Designing an antibody Fv against a CcdB family protein

How does one binder satisfy both exposed hydrocarbon and exposed charge? This site on a CcdB family protein from Enterobacterales sets prolines and other nonpolar side chains beside a lysine, an arginine and a glutamate. Covering nonpolar surface is generally favorable, but covering a charge strips away water that the binder must replace with polar partners.

Target sequence: MQYVVYRTKGKNPDFPLMVDITSDIIGRINRRLVIPLMPSERLNGSPIPKRLTPVLLLNGAEYVLMTHEAATVPHTALGEEFCNASYCKGVIKSAFNFLTDGID

Starting Fv: VH: EVQLVQSGAEVKKPGSSVKVSCKASGYTFNDYAISWVRQAPGQGLEWMGEIDPLYDLTYYAQKFQGRVTITADESTSTAYMELSSLRSEDTAVYYCARQDNKGYGALDYWGQGTLVTVSS VL: NFMLTQPHSVSESPGKTVTISCTRSSGNVGAFLYQWYQQRPGSAPTTVIYRTKYRPSGVPDRFSGSIDSSSNSASLTISGLKTEDEADYYCQSTDNVGLTLVFGGGTKLTVL

Every structure and binding effect described here is computed rather than measured. Binder residues are marked HC for the heavy chain or LC for the light chain, and unmarked residues belong to the target. Numbering runs sequentially along each chain shown, with no antibody scheme applied. Each trial makes one swap in the parent sequence, the best design up to that point.

Trial 1. HC K102E reverses a charge in CDR-H3, where HC Lys102 only grazes Ser40, Leu43, Thr53 and Val55. Against the parent sequence, the variant is predicted to bind more weakly, and it is dropped. The modelled complex is too uncertain to show where the glutamate sits, so contacts cannot explain the loss.

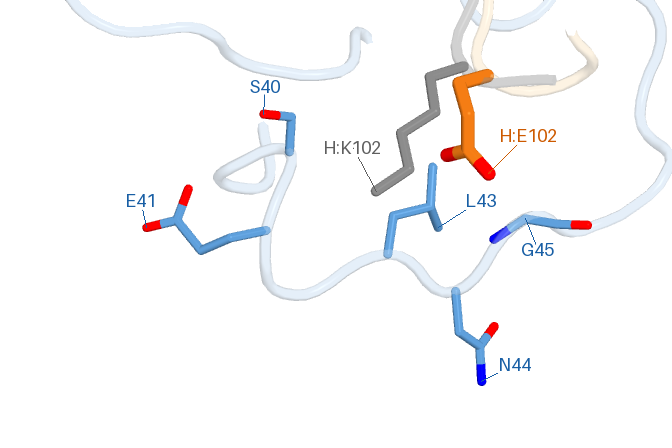
HC K102E near target Ser40, Glu41, Leu43, Asn44 and Gly45, with the old side chain gray, the new one orange and target residues blue. Here and below, any dashes link polar atoms that lie close in one sampled model; the discussion ignores those that don't recur across predictions.

Trial 2. HC Y55F removes a hydroxyl from CDR-H2. HC Tyr55 hydrogen-bonds to the backbone of Pro47 and lies against Pro47, Ile48 and Pro49. With the swap in place, predicted binding rises, and this variant becomes the parent sequence. The phenyl ring rests on Ile48 and Pro49. Elsewhere, LC Val97 meets Gly90, while LC Asn28 loses its packing with Tyr87, as does LC Arg51 with Glu62. The lost hydrogen bond probably does not repay the cost of taking a hydroxyl out of water beside such a nonpolar loop.

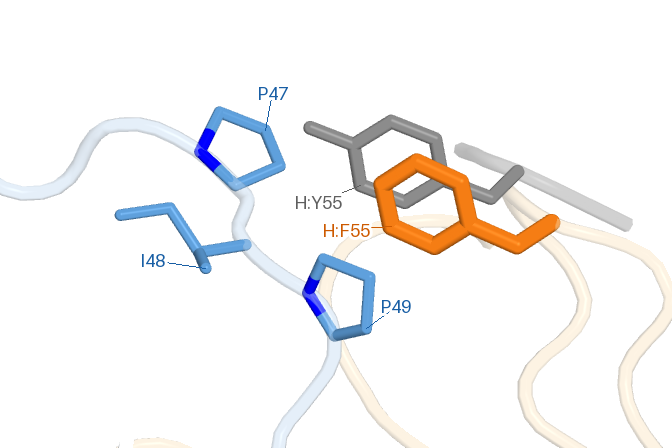
HC Y55F beside target Pro47, Ile48 and Pro49.

Trial 3. LC N96Q lengthens an amide side chain in CDR-L3 by one methylene. LC Asn96 makes only marginal contact with Gly90 and Val91. In this variant, the computed interaction with the target is greatly weakened, so the asparagine stays. No reliable binding geometry emerges. Asparagine often supports a loop through local hydrogen bonds, but that role is conjecture here.

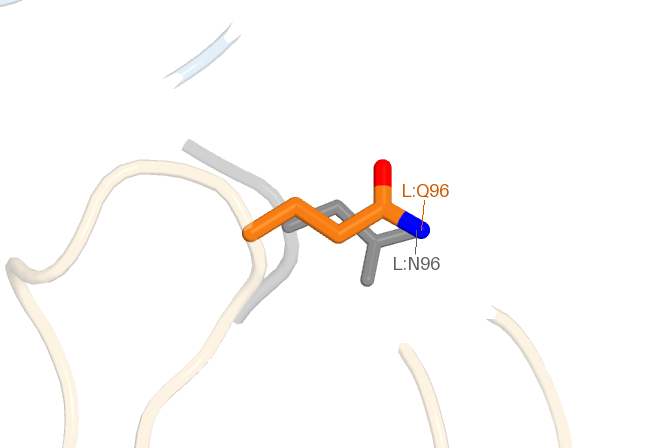
LC N96Q, with no target residue close enough to be drawn.

Trial 4. HC D52W puts a large indole in CDR-H2, where HC Asp52 brushes Pro49 and Lys50. If the binder takes this swap, its complex is expected to form far less readily, and the parent sequence stands. The variant cannot be placed on the target with confidence. Crowding and the removal of a negative charge near Lys50 are both plausible causes.

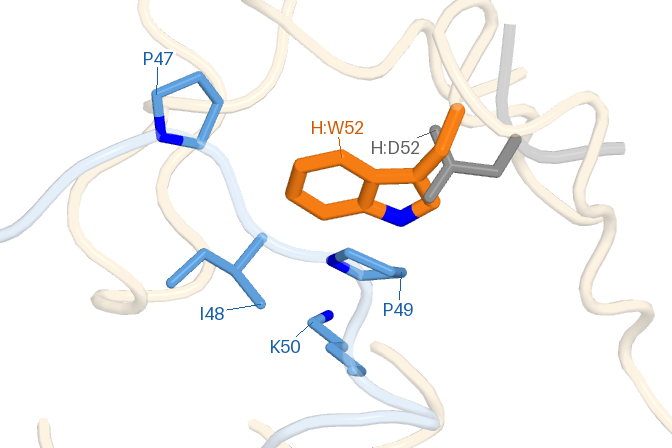
HC D52W beside target Pro47, Ile48, Pro49 and Lys50.

Trial 5. HC Q99E turns an amide into a carboxylate in CDR-H3, where HC Gln99 lies against Lys50. Here the swap keeps predicted binding about steady and is not adopted. The glutamate retains the packing and adds a salt bridge to Lys50. That lysine already has an acidic partner in HC Glu50, so a second one may gain only about as much as it costs to desolvate.

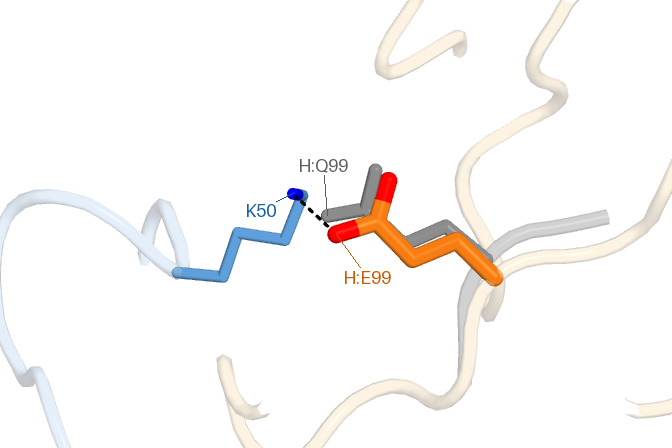
HC Q99E beside target Lys50.

Trial 6. LC V97D places an acid in CDR-L3, where LC Val97 rests against Gly90. Scoring the swap suggests better predicted binding, and it is carried forward. LC Asp97 hydrogen-bonds through its backbone to Ser94, while HC Tyr59 gains contact with Ile103 and LC Leu99 with Ser94. Valine makes the same backbone bond in the starting design, so the bond does not require aspartate. A small polar side chain may simply help the loop settle against this target helix.

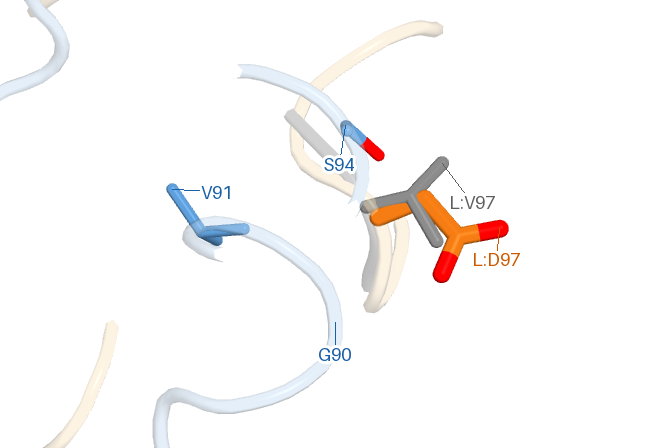
LC V97D beside target Gly90, Val91 and Ser94.

Trial 7. HC Y59G deletes a CDR-H2 ring that leans on target Arg51 and Ile103. Compared with the parent sequence, modelled binding is weaker, and the tyrosine is kept. Glycine holds no lasting contact with the target, and the backbone hydrogen bond from LC Leu99 to target Arg51 also disappears. The ring probably both covers surface and steadies that arginine for the light chain.

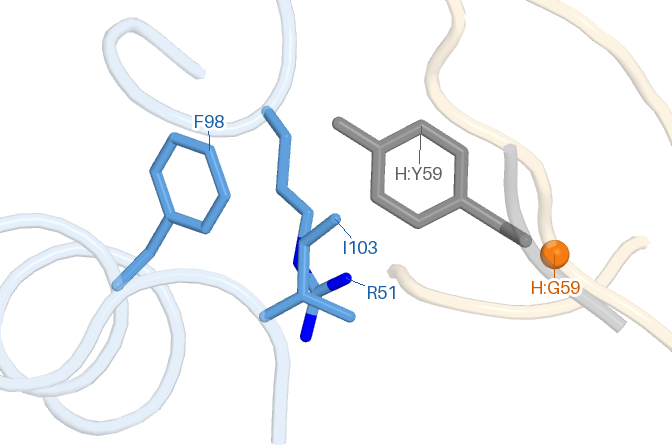
HC Y59G near target Arg51, Phe98 and Ile103.

Trial 8. LC N96V puts a branched hydrocarbon in place of LC Asn96, which skims Gly90 and Val91. With valine in place, predicted binding falls sharply, and the swap is rejected. Valine skims the same two residues, but HC Tyr59 leaves Ile103 and LC Leu99 leaves Ser94. Since glutamine also fares badly, the particular length and polarity of asparagine seem to matter, perhaps for the shape of CDR-L3.

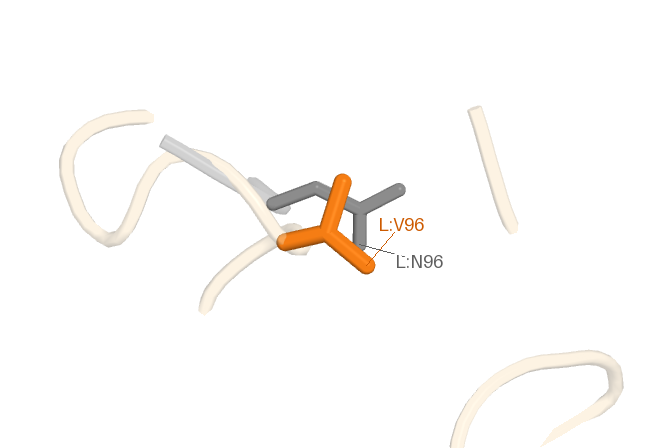
LC N96V, with no target residue near enough to appear.

Trial 9. HC G103W adds bulk to CDR-H3, where HC Gly103 scarcely reaches Lys50. In the tryptophan variant, the modelled interaction is weakened, so glycine remains. The indole finds Ser40 and Val55, and the binder shifts on the target. Further contacts form, but CDR-H2 loses those of HC Leu54 with Pro47, HC Leu57 with Ile103 and HC Tyr59 with target Arg51. Making room for the ring appears to cost more than the new packing returns.

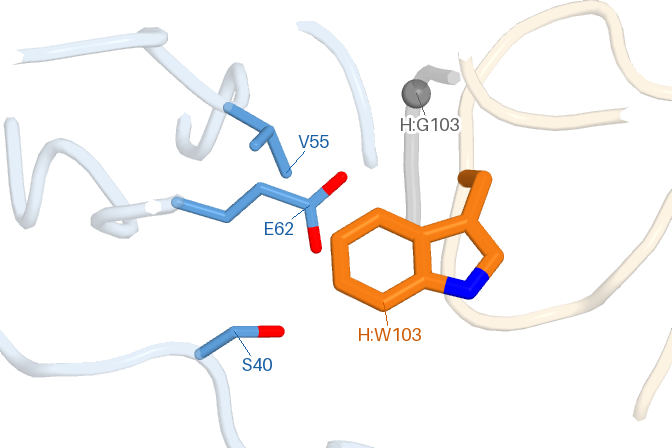
HC G103W near target Ser40, Val55 and Glu62, with the old binder laid onto the new pose.

Trial 10. LC D97N removes the charge from LC Asp97, whose backbone bonds to Ser94. If the binder undergoes this swap, the complex is predicted to form about as readily, and the parent sequence keeps aspartate. Asparagine preserves the backbone bond, though HC Leu57 loses touch with Ile103. The advantage over valine therefore seems to come from polarity or shape, with little owed to charge.

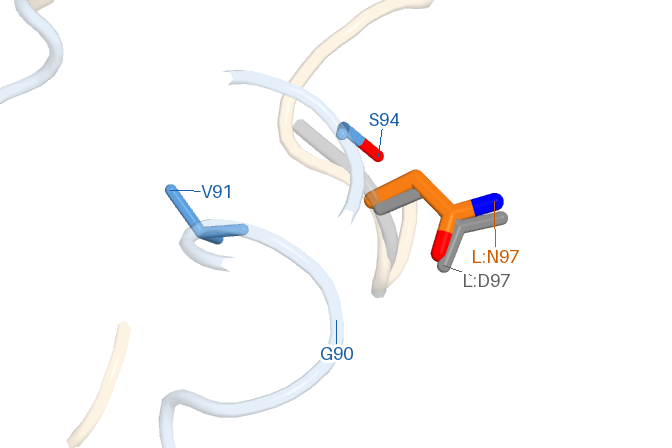
LC D97N beside target Gly90, Val91 and Ser94.

Trial 11. HC F55L trades an aromatic side chain for an aliphatic one. In the current parent sequence, HC Phe55 covers Pro47, Ile48 and Pro49. Here the swap lowers computed binding severely and is discarded. There is no trustworthy model of the leucine's contacts. Aromatic faces generally pack well against proline rings, which may be why hydrophobicity alone does not suffice.

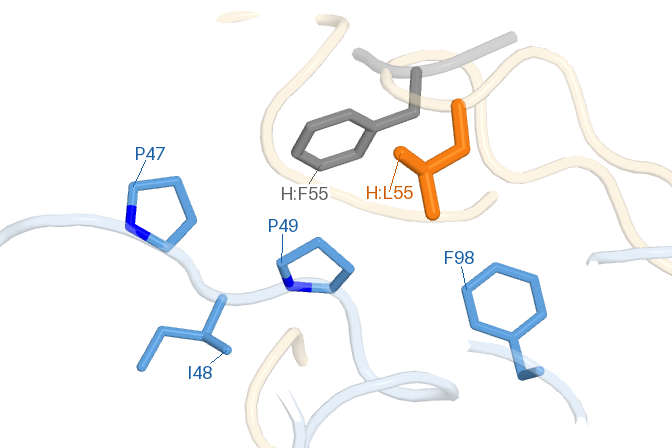
HC F55L near target Pro47, Ile48, Pro49 and Phe98.

Trial 12. HC G105N adds an amide to CDR-H3, where HC Gly105 has no persistent target contact. Scoring this variant points to better predicted binding, and it becomes the parent sequence. HC Asn105 just reaches Lys50, and HC Ala33 now lies against that lysine, while LC Leu99 loses its packing with target Arg51. The amide may improve the polar surroundings of Lys50, or replacing glycine may stiffen the loop; so light a contact cannot settle which.

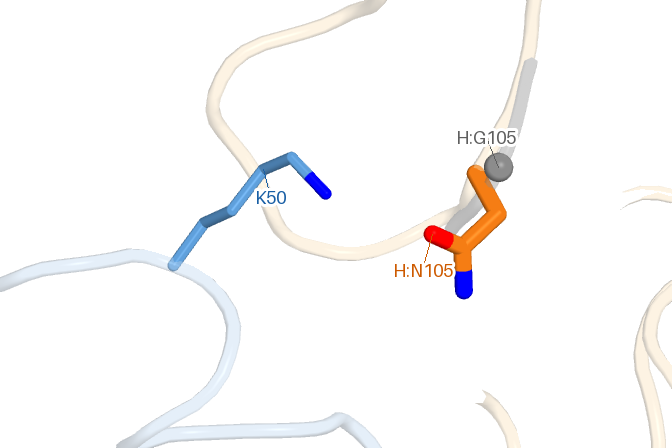
HC G105N beside target Lys50.

Trial 13. HC Y104H substitutes a smaller, more polar ring for HC Tyr104, which sits on Val55 from CDR-H3. Relative to the parent sequence, predicted binding is weaker, and tyrosine stays. Histidine still meets Val55 and adds a hydrogen bond to Glu62, but HC Gln99 loses its hydrogen bond to Lys50. The new bond apparently cannot make up for that loss and the smaller ring.

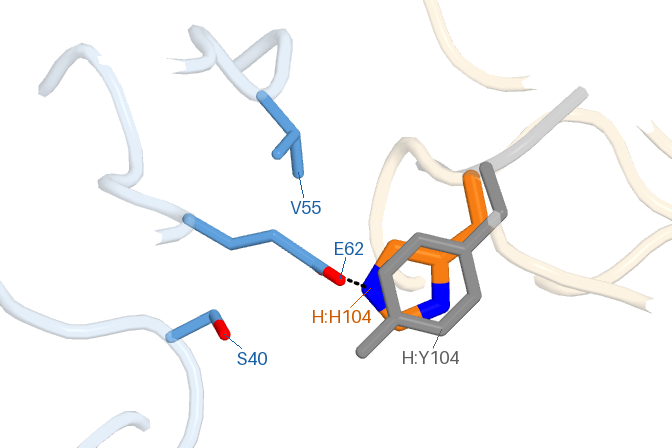
HC Y104H near target Ser40, Val55 and Glu62.

Trial 14. LC F32Q replaces a CDR-L1 ring that lightly touches Leu57 and Val91. With glutamine in place, computed binding falls, and the swap is left behind. The same faint contacts persist, while around Lys50, HC Gln99 gains packing, HC Asn105 gains a hydrogen bond and HC Ala33 loses contact. These mixed changes give no clear explanation, although an amide is probably a poorer neighbor for two hydrocarbon side chains.

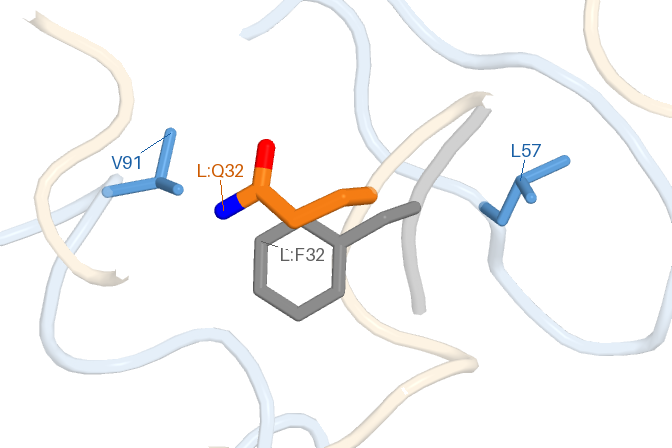
LC F32Q beside target Leu57 and Val91.

Trial 15. HC A33I enlarges the CDR-H1 side chain that lies against Lys50. In the isoleucine variant, the predicted interaction is strengthened, and the swap joins the parent sequence. HC Ile33 keeps the lysine contact, HC Asn105 now hydrogen-bonds to Lys50, and LC Leu99 regains its packing with target Arg51, though HC Leu57 leaves Phe98. Lysine has a long hydrocarbon stem, and isoleucine plausibly supports that stem while the charged tip meets polar partners.

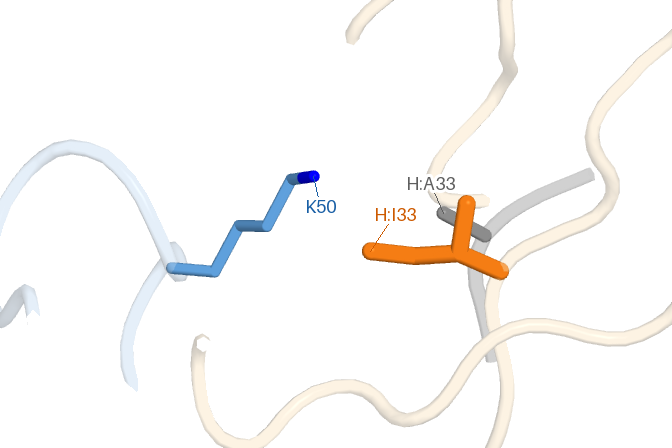
HC A33I beside target Lys50.

Trial 16. HC L54Y introduces a ring in CDR-H2, where HC Leu54 rests on Pro47. With this change to the binder, the complex is expected to form about as readily, so leucine is retained. Tyrosine also rests on Pro47, while LC Phe32 closes on Val91 and HC Leu57 parts from Ile103. Unlike its neighbor HC Phe55, this residue seems to gain nothing from being aromatic.

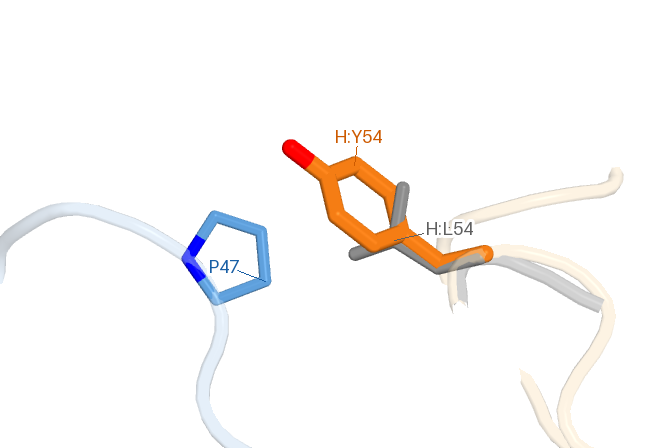
HC L54Y beside target Pro47.

Trial 17. LC R51F exchanges a positive charge for a phenyl ring in CDR-L2, where LC Arg51 forms a salt bridge with Glu62. Here the swap lowers predicted binding steeply, and arginine stays. Phenylalanine lies against Glu62, and HC Tyr104 gains a hydrogen bond to that glutamate. The likely penalty is a partly covered carboxylate that has lost its countercharge, which one neutral hydrogen bond does not replace.

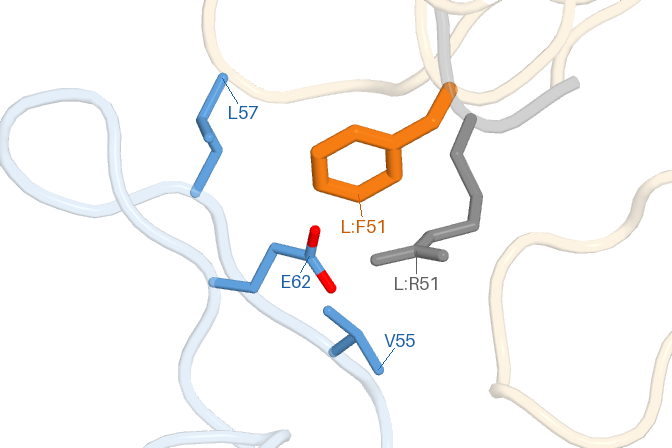
LC R51F near target Val55, Leu57 and Glu62.

Trial 18. LC L99Y enlarges a CDR-L3 residue that touches target Arg51 and Ser94 and bonds to that arginine through its own backbone. Scoring the swap suggests essentially unchanged predicted binding, and it is not taken up. Tyrosine keeps both packing contacts but lacks the hydrogen bond. HC Tyr59 also loses target Arg51, while LC Phe32 gains packing with Val91, so gains and losses may roughly cancel.

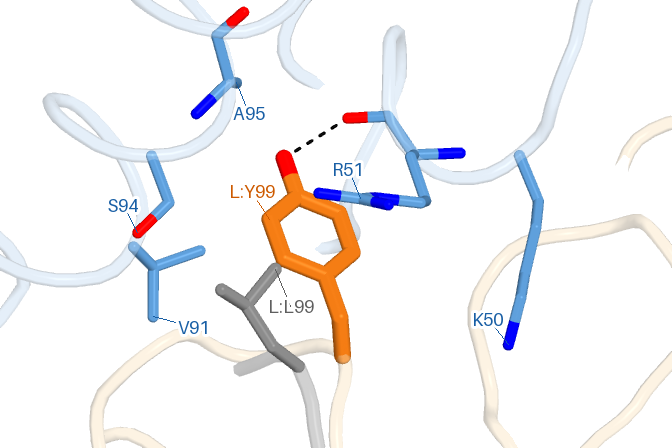
LC L99Y near target Lys50, Arg51, Val91, Ser94 and Ala95.

The best design of the series combines HC A33I/Y55F/G105N with LC V97D. It is predicted to bind far better than the starting design, and its interface is modelled with confidence.

Final Fv: VH: EVQLVQSGAEVKKPGSSVKVSCKASGYTFNDYIISWVRQAPGQGLEWMGEIDPLFDLTYYAQKFQGRVTITADESTSTAYMELSSLRSEDTAVYYCARQDNKGYNALDYWGQGTLVTVSS VL: NFMLTQPHSVSESPGKTVTISCTRSSGNVGAFLYQWYQQRPGSAPTTVIYRTKYRPSGVPDRFSGSIDSSSNSASLTISGLKTEDEADYYCQSTDNDGLTLVFGGGTKLTVL

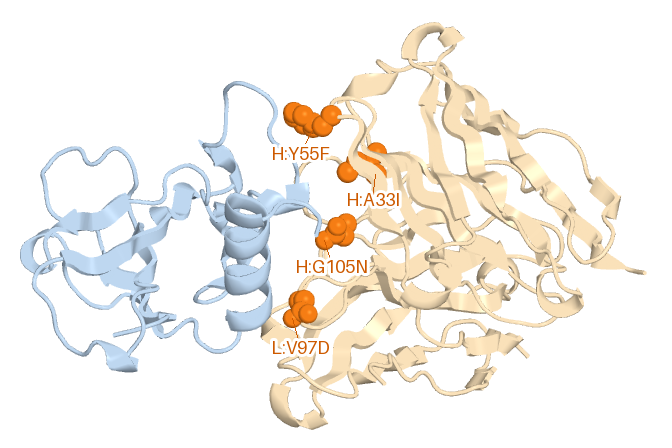
The whole final complex, with the target pale blue, the binder pale orange and the side chains that differ from the start as orange spheres.

What does this target want from a binder? The predictions favor meeting Lys50 with both kinds of chemistry: nonpolar packing from HC Ile33, a salt bridge from HC Glu50, and hydrogen bonds from HC Gln99 and HC Asn105. Glu62 is better served by the positive charge of LC Arg51 than by a ring. The loop from Pro47 to Pro49 favors a plain aromatic side chain, HC Phe55, flanked by HC Leu57 and by leucine or tyrosine at HC position 54. HC Tyr59 on target Arg51 and HC Tyr104 on Val55 extend the packing, and LC Phe32 is worth keeping near Leu57 and Val91. Beside Ser94, the predictions favor aspartate or asparagine at LC position 97 and accept leucine or tyrosine at LC position 99.

They argue against tryptophan in place of HC Asp52 or HC Gly103, charge reversal at HC Lys102, and glutamine or valine in place of LC Asn96, even though all four residues hardly touch the target. Nor do they reward polar bonds for their own sake: an added salt bridge to Lys50 leaves computed binding level, while giving up the hydroxyl beside the proline loop improves it.